A tryptophan on one helix of our target, a carboxymuconolactone decarboxylase family protein from Enterobacterales, lay amid a patch of greasy side chains with charged residues around its rim. That patch was the site for a 65-residue minibinder. Every structure and binding effect here was computed, and none was measured.

The target sequence was: MKKNGIIALMVMAFACCAAAKEDITARTYEDATFSNQRLSSDETGYLALPGEWAHQYGSGGSKVMHLDKTLAELIRLRVGQLDNCNYCVILHTKEALKLNIPQSKVFSLSTWQQSGLFDAREKAALLFAESVSQVDQHRIQPAFDGLKAAGFTAAETEELTNTVILMNIWSREFMVQGKTSAPPVE

The binder started as: DGARLVLRILGLDTDENYELLKEAMEETGMTPLDVLVWYTEVDPDSDISFKEAMEKFVEFFKVER

Modelled complex:
């Protein structure tokens, strides 16, 4: 069975009537699909160097980190949100739920500053991750001091930094690729 | 061929794994970057074969028909 003609026609109809035809409430998180649109997948530097980094600091590679696994996953999800990386948000939302992070925390993450669901260590890490991701030179010193005040060790701080950097590498690579929530249909 | 490159990066470059990866990519419409990110960002609970990993990848990105 092919999706080619129906979705291609709906894309064309979207230019005319698609908003009236599509019920956004019928879409689910699991229905999202993605495609690369711009960079060649043959490029070793584009894939290989981040891949090596991901063996240590990616969610699947972080087994030996001192940084709490649940906290690291909240940070990965938050960086994905900040960078508007839809693939990252879908992937890390599912991973956070698999780690038994309560849905209430996942849903509240984008407004964490006003939420009582995040403790002092989590808020310190979130502020730091946002400061680094947004390249905020005015906030970075107080954010770093906040980590120390919340009891982060030097090892945990290094691991947090590299977790944030890796997520920003992924989000930028998806951005350059022009990832969308759905590929063109044949 | 980006599929071979991803397998080389992961240390999994065999002809069997190549065919499994290509099938998973075709079934999902996903790209080598998508697979590399997914494989390194999903925390496996236990040792799983590459075949099992690709089955999980397809289920993660399954498109209704």
């Amino acid at each position: 069975m092919k999706k080619n003609g129906i979705i291609a026609l709906m894309v064309m109809a979207f230019a005319c009537c698609a908003a009236a035809k599509e019920d956004i409430t019928a879409r689910t998180y699991e229905d999202a699909t993605f495609s690369n649109q711009r960079l060649s997948s043959d490029e070793t530097g584009y894939l290989a160097l981040p891949g090596e980094w991901a063996h240590q600091y990616g969610s699947g590679g972080s087994k030996v980190m001192h940084l709490d696994k649940t906290l690291a996953e909240l940070i990965r999800l938050r960086v994905g949100q900040l960078d508007n990386c839809n693939y990252c948000v879908i992937l890390h939302t599912k991973e956070a739920l698999k780690l038994n992070i309560p849905q209430s925390k996942v849903f509240s993450l984008s407004t964490w500053q006003q939420s009582g669901l995040f403790d002092a260590r989590e808020k310190a890490a979130l502020l730091f991750a946002e400061s680094v991701s947004q390249v905020d030179q005015h906030r970075i010193q107080p954010a770093f001091d906040g980590l120390k005040a919340a009891g982060f060790t030097a090892a945990e701080t290094e691991e947090l930094t590299n977790t944030v950097i890796l997520m920003n590498i992924w989000s930028r690579e998806f951005m350059v690729q022009g990832k969308t929530s759905a590929p063109p249909v044949e | 061929d980006g599929a071979r490159l991803v397998l080389r990066i992961l240390g999994l470059d065999t002809d069997e794994n190549y065919e499994l990866l290509k099938e998973a990519m075709e079934e999902t419409g996903m790209t080598p970057l998508d697979v590399l990110v997914w494989y390194t960002e999903v925390d496996p609970d236990s040792d799983i074969s590459f075949k099992e990993a690709m089955e999980k990848f397809v289920e993660f990105f399954k498109v209704e028909r």

The binder's third helix lay against that tryptophan, Trp170, with its first and fourth helices touching the target on either side. Each design made a few swaps in the parent sequence, meaning the best binder so far, and was judged against it.

We begin with Met30→Trp and Asp34→Met, which gave a much poorer predicted binder. The binder's loop residue Met30 had rested on target Phe34, while Asp34, in the third helix, had formed a salt bridge with target Lys179. Methionine cannot supply that charge, but with no reliable pose for the design, the cause stayed uncertain.

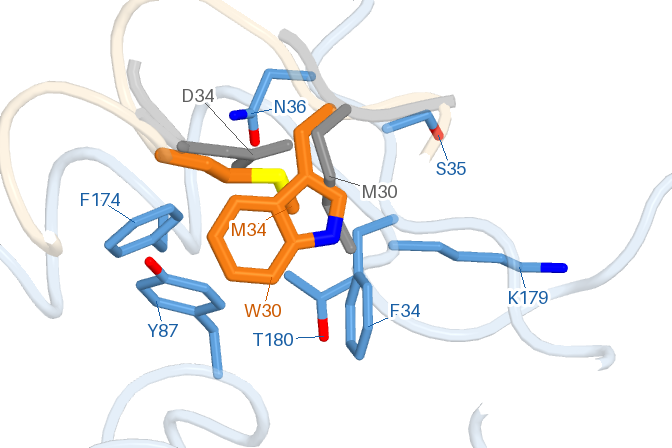
Asp34→Met and Met30→Trp near target Phe34 and Lys179, with old side chains gray, new ones orange and target residues blue. Each close-up shows one of several predicted models, with close polar atoms joined by dashes; the text counts only contacts that most of the models share.

Thr40→Asp with Phe61→Gln was predicted to diminish binding sharply, leaving no trustworthy pose. Thr40 had touched target Ala54, and Phe61, in the fourth helix, had leaned on target Tyr87. Both swaps put more polar groups against nonpolar surfaces, a plausible cost.

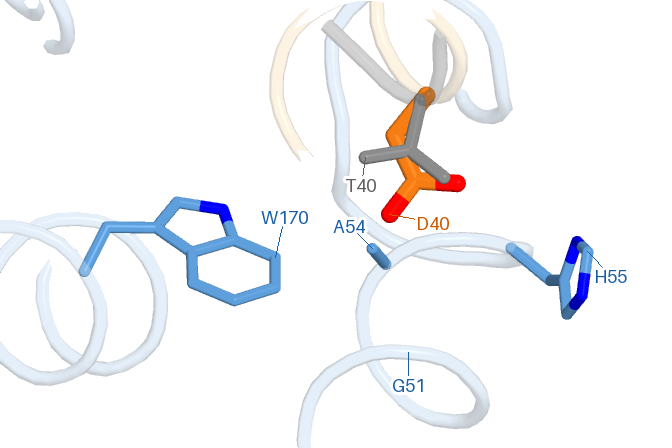
Thr40→Asp beside target Gly51, Ala54, His55 and Trp170.

Combining Thr31→Ser, Asp34→Tyr and Asp43→Gln made a poorer predicted binder, which could not be placed with confidence. Thr31 had hydrogen-bonded to target Asn36. Neutralizing Asp43 should have eased repulsion from target Glu95, but the charge facing Lys179 disappeared too.

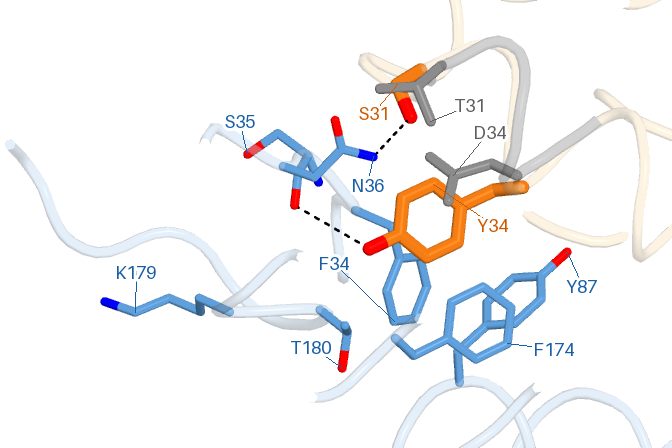
Asp34→Tyr and Thr31→Ser near target Asn36, Tyr87 and Lys179.

Leu33→Trp and Asp34→Thr were predicted to diminish binding greatly. Leu33, in the third helix, had nestled among the target's Tyr46, Leu47, Trp170 and Phe174. An indole may have been too bulky there, though the salt bridge was also forfeited, and no dependable pose emerged.

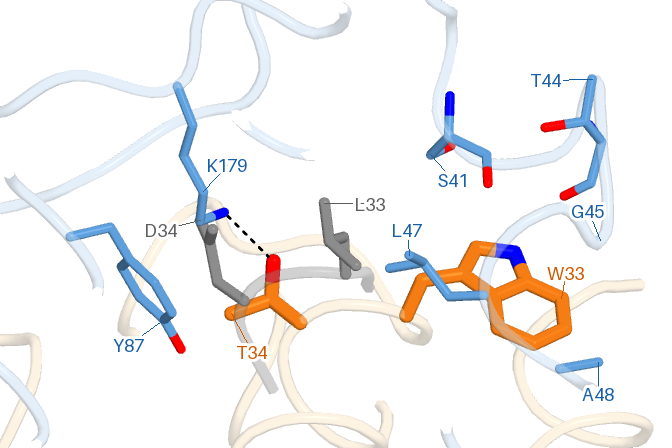
Leu33→Trp and Asp34→Thr with target Leu47, Ala48 and Lys179.

The design carrying Leu5→Phe and Glu41→Arg was a far poorer predicted binder, with its placement unresolved. Leu5, in the first helix, had touched target Thr44 and Leu47. Glu41 had paired with target Arg76 and hydrogen-bonded to Trp170, so the charge reversal probably set two arginines against each other.

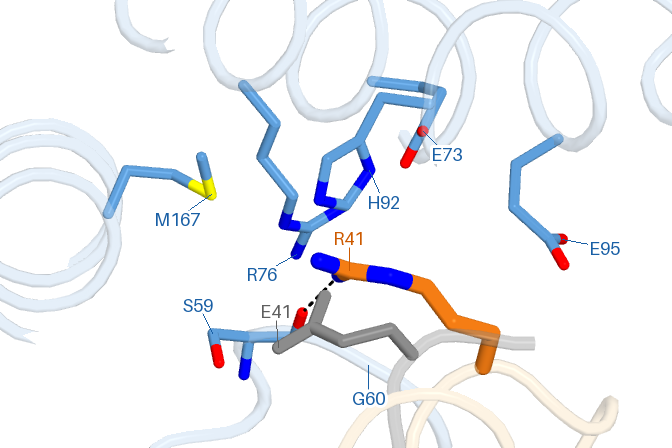
Glu41→Arg near target Glu73, Arg76 and Glu95.

Val37→Tyr and Asp43→Phe together were predicted to boost binding greatly. Val37, in the third helix, had touched target Trp170 and Phe174. Tyrosine kept both, reached on to Tyr87, Leu91 and Met167, and hydrogen-bonded to His92, apparently filling a pocket too deep for valine. Phe43 removed the like charge near Glu95 and made a backbone hydrogen bond with target Gly60. Either swap could have contributed, and both entered the parent sequence.

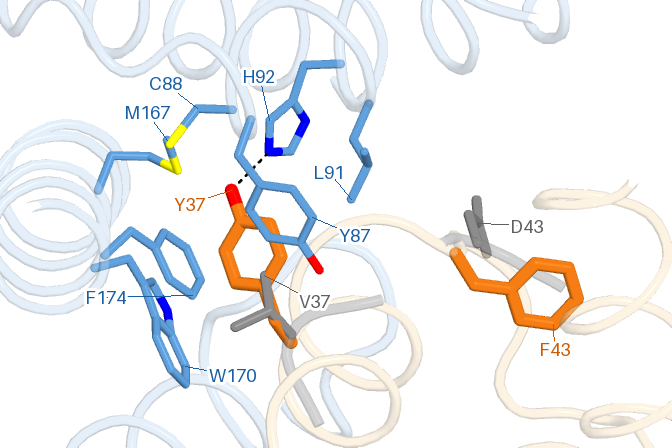
Val37→Tyr and Asp43→Phe, with target Tyr87, His92, Trp170 and Phe174.

With Gly2→Val and Glu64→Trp came a better predicted binder. Gly2, in the first helix, had only grazed the target, whereas valine settled against its Ser41. Near the binder's tail, Glu64 had found no lasting partner, but tryptophan lay on target Ile90. Added nonpolar surface at both edges likely outweighed Leu33 losing touch with Phe174. This design became the parent sequence.

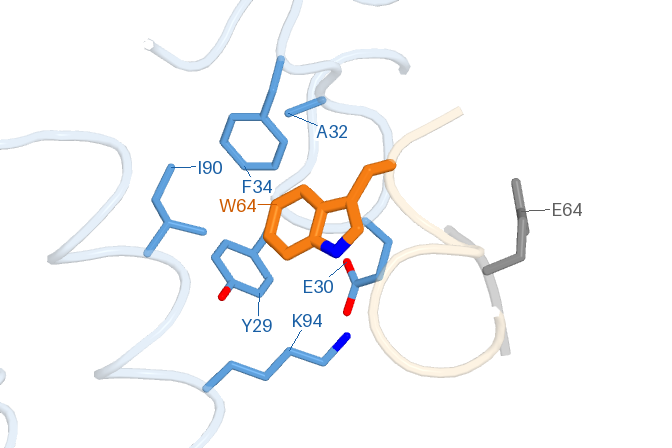
Glu64→Trp near target Phe34, Ile90 and Lys94.

Tyr37→Leu, Phe60→Leu and Phe61→Gly were predicted to diminish binding steeply, and no convincing pose remained. Leucine could not offer Tyr37's hydrogen bond to His92. Meanwhile, the fourth helix lost both rings that had covered target Leu91 and acquired a glycine, which tends to destabilize helices.

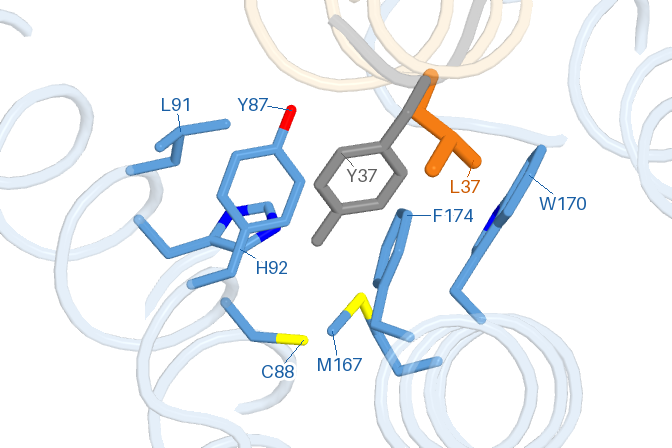
Tyr37→Leu among target Leu91, His92, Met167 and Trp170.

A much poorer predicted binder resulted from Ile9→Val, Leu36→Tyr and Glu41→Asp. Ile9 and Leu36 had both fitted against target Ala48 and Gly51, where a tyrosine might be crowded. Aspartate kept Glu41's charge but may have fallen short of Arg76 and Trp170. Without a credible pose, these remained guesses.

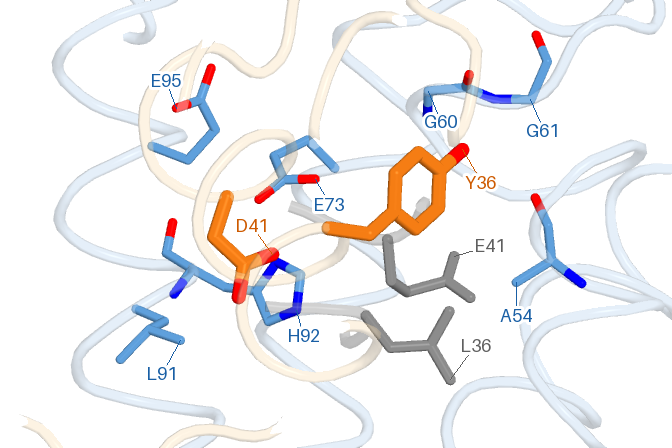
Glu41→Asp and Leu36→Tyr near target Ala54, His92 and Glu95.

Asp34→Thr, Pro44→Leu and Phe61→Tyr also made a far poorer predicted binder, with no settled pose. In the parent sequence, Asp34 hydrogen-bonded to target Tyr87 as well as pairing with Lys179, a double role ill suited to short, neutral threonine. The loop residue Pro44 had touched target Glu95, and Phe61 had lain against target Phe34 and Leu91, where a hydroxyl might be unwelcome.

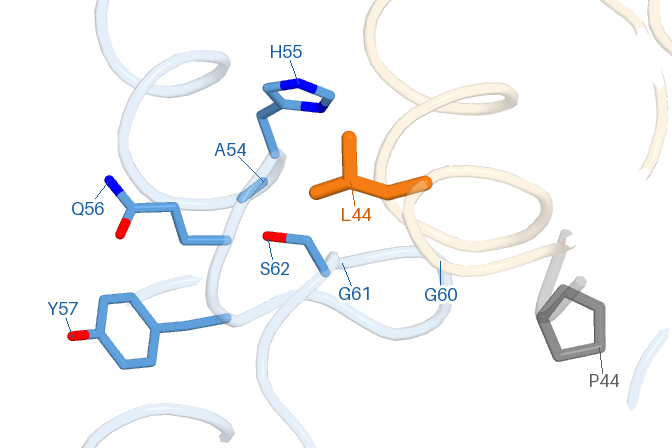
Pro44→Leu beside target His55, Gly60 and Gly61.

Val2→Tyr plus Ile9→Ser was predicted to diminish binding substantially. Tyrosine kept target Ser41 and added Gly45 and Ala48, but serine retained only Glu52, giving up Ala48 and Gly51. Farther away, the binder's Thr40 and Phe43 lost their backbone hydrogen bonds to the target's Ser59–Gly60 loop. Changing the first helix seemed to have shifted the wider fit.

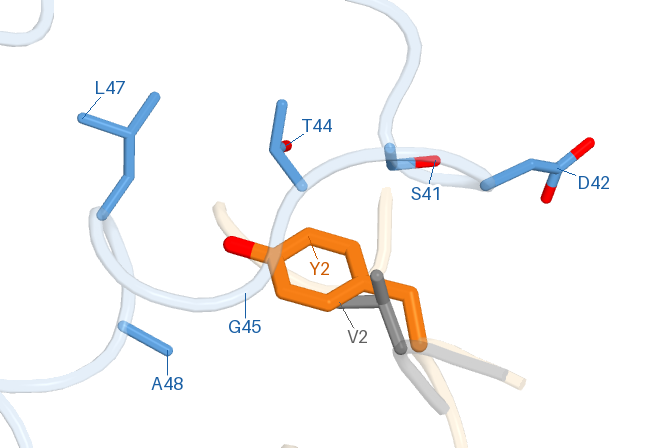
Val2→Tyr alongside target Ser41, Gly45 and Ala48.

Pairing Leu10→Tyr with Asp34→Thr produced a much poorer predicted binder that could not be positioned reliably. Leu10, in the first helix, had rested on target His55. Every replacement of Asp34 had accompanied a predicted loss, suggesting that its carboxylate mattered, although it was never changed alone.

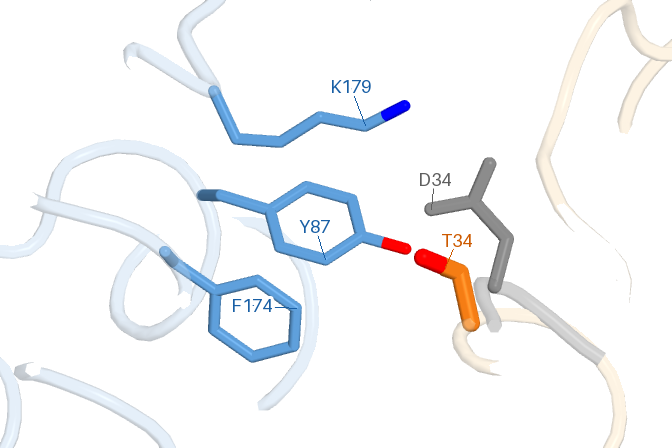
Asp34→Thr with target Tyr87, Phe174 and Lys179.

For Val42→Asn and Pro44→Tyr, the prediction was greatly diminished binding. Val42, in the third helix, had fitted against target Leu91, His92 and Glu95, where burying an amide could be costly. Tyrosine also added bulk to the adjoining loop. The pose was too uncertain to separate these effects.

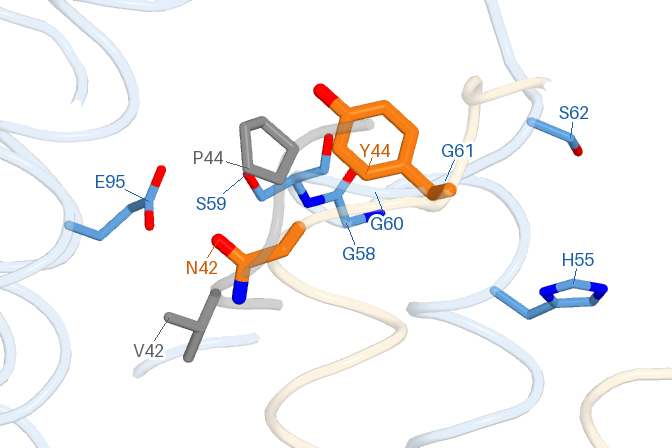
Pro44→Tyr and Val42→Asn near target Ser59, Gly60 and Glu95.

Thr40→Ala, Glu41→Asn and Phe60→Tyr yielded a far poorer predicted binder. Alanine scarcely reached the target, losing Thr40's backbone bonds to Ser59 and Gly60. Asparagine still hydrogen-bonded to Arg76, but the salt bridge and the hydrogen bond to Trp170 were gone. Tyr60 traded side-chain packing on target Leu91 for a bond to its backbone, which apparently did not compensate.

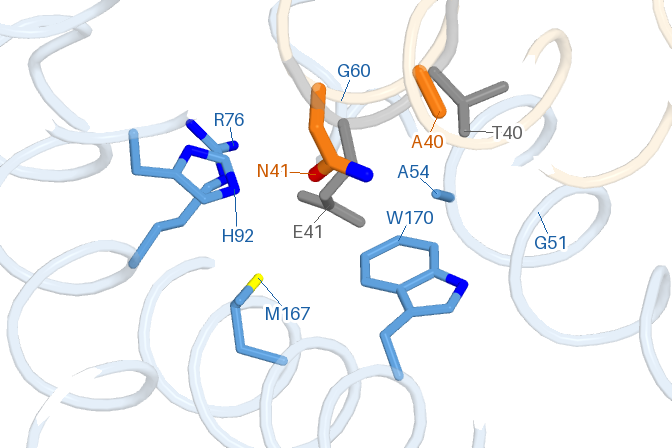
Glu41→Asn and Thr40→Ala with target Ala54, Arg76 and Trp170.

Tyr37→Arg with Phe61→Tyr was predicted to diminish binding heavily, and gave no reliable pose. Arginine had the length for Tyr37's pocket, but would have brought a positive charge among the target's Leu91, Met167 and Phe174. Phe61 again gained a hydroxyl beside nonpolar partners.

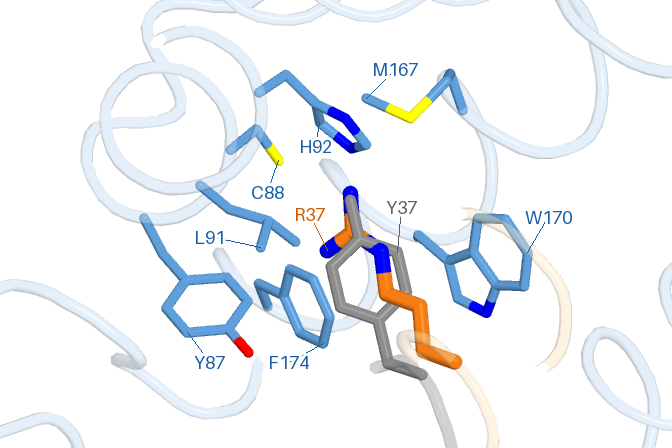
Tyr37→Arg among target Leu91, His92, Met167 and Phe174.

Leu36→Ile, Pro44→Asn and Arg65→Trp made a better predicted binder. Isoleucine kept leucine's partners, target Ala48, Gly51 and Trp170. Where proline had merely touched Glu95, asparagine hydrogen-bonded to it and met Leu99. Arg65 had lacked a steady contact, but tryptophan spread over target Glu30 and Ile90. The new loop and tail contacts plausibly helped, though the first helix's contacts shifted too. All three swaps joined the parent sequence.

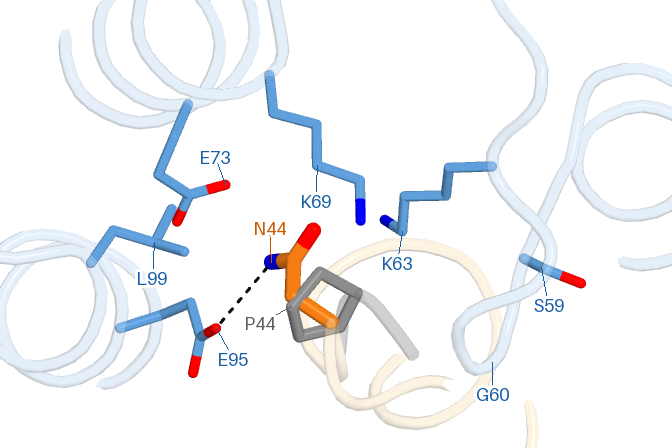
Pro44→Asn near target Glu95 and Leu99.

Leu33→Phe, Glu41→Thr and Phe43→Glu were predicted to diminish binding considerably. Phe33 kept target Leu47 and Phe174 while adding Ala48, Trp170 and Glu173. Threonine, however, lost Glu41's salt bridge to Arg76 and hydrogen bond to Trp170, and position 43 stayed marginal at the interface. Extra packing apparently could not replace those polar links.

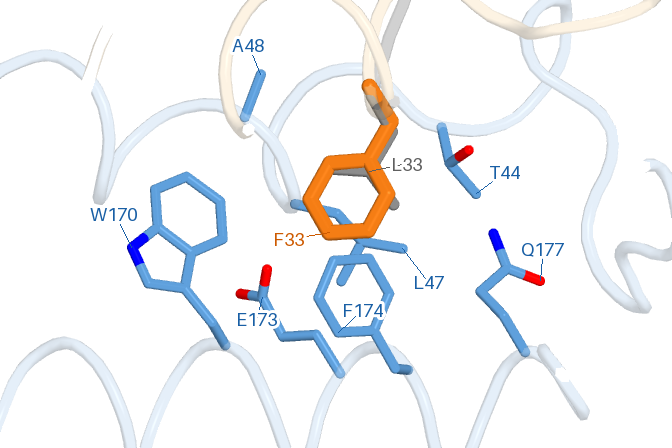
Leu33→Phe among target Leu47, Trp170, Glu173 and Phe174.

The best design overall therefore carried Gly2→Val, Leu36→Ile, Val37→Tyr, Asp43→Phe, Pro44→Asn, Glu64→Trp and Arg65→Trp. It was a far better predicted binder than the start, with a confidently modelled interface.

Its sequence was: DVARLVLRILGLDTDENYELLKEAMEETGMTPLDVIYWYTEVFNDSDISFKEAMEKFVEFFKVWW

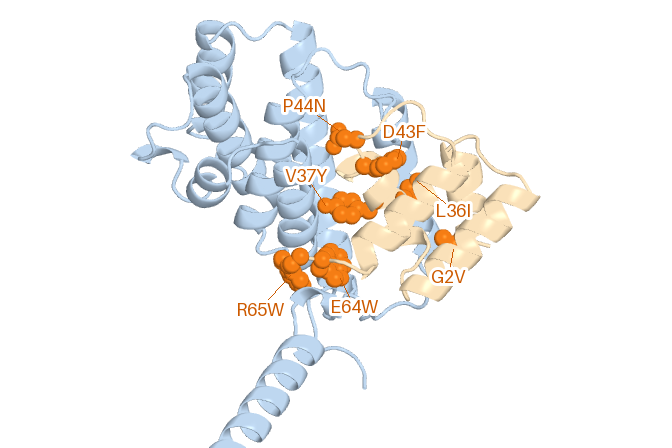
The final complex, with the target pale blue, the binder pale orange and side chains that differ from the start as orange spheres.

So what did this target want? The predictions favored tyrosine at binder position 37, filling the pocket beside target Trp170 and bonding to His92, flanked by two acids: Asp34 for target Lys179 and Tyr87, and a full-length Glu41 for target Arg76 and Trp170. Around these they favored aliphatic side chains at binder positions 9, 33, 36 and 42, threonine at 40, and phenylalanines at 60 and 61 over target Leu91. At the edges, they favored valine at 2, an uncharged residue at 43, asparagine at 44 and tryptophans at 64 and 65 against target Ile90.

The predictions argued against neutralizing either acid, shortening or reversing Glu41, shrinking or charging Tyr37, and forcing larger rings into positions 33 and 36. Since swaps always came in groups, each preference remained an inference.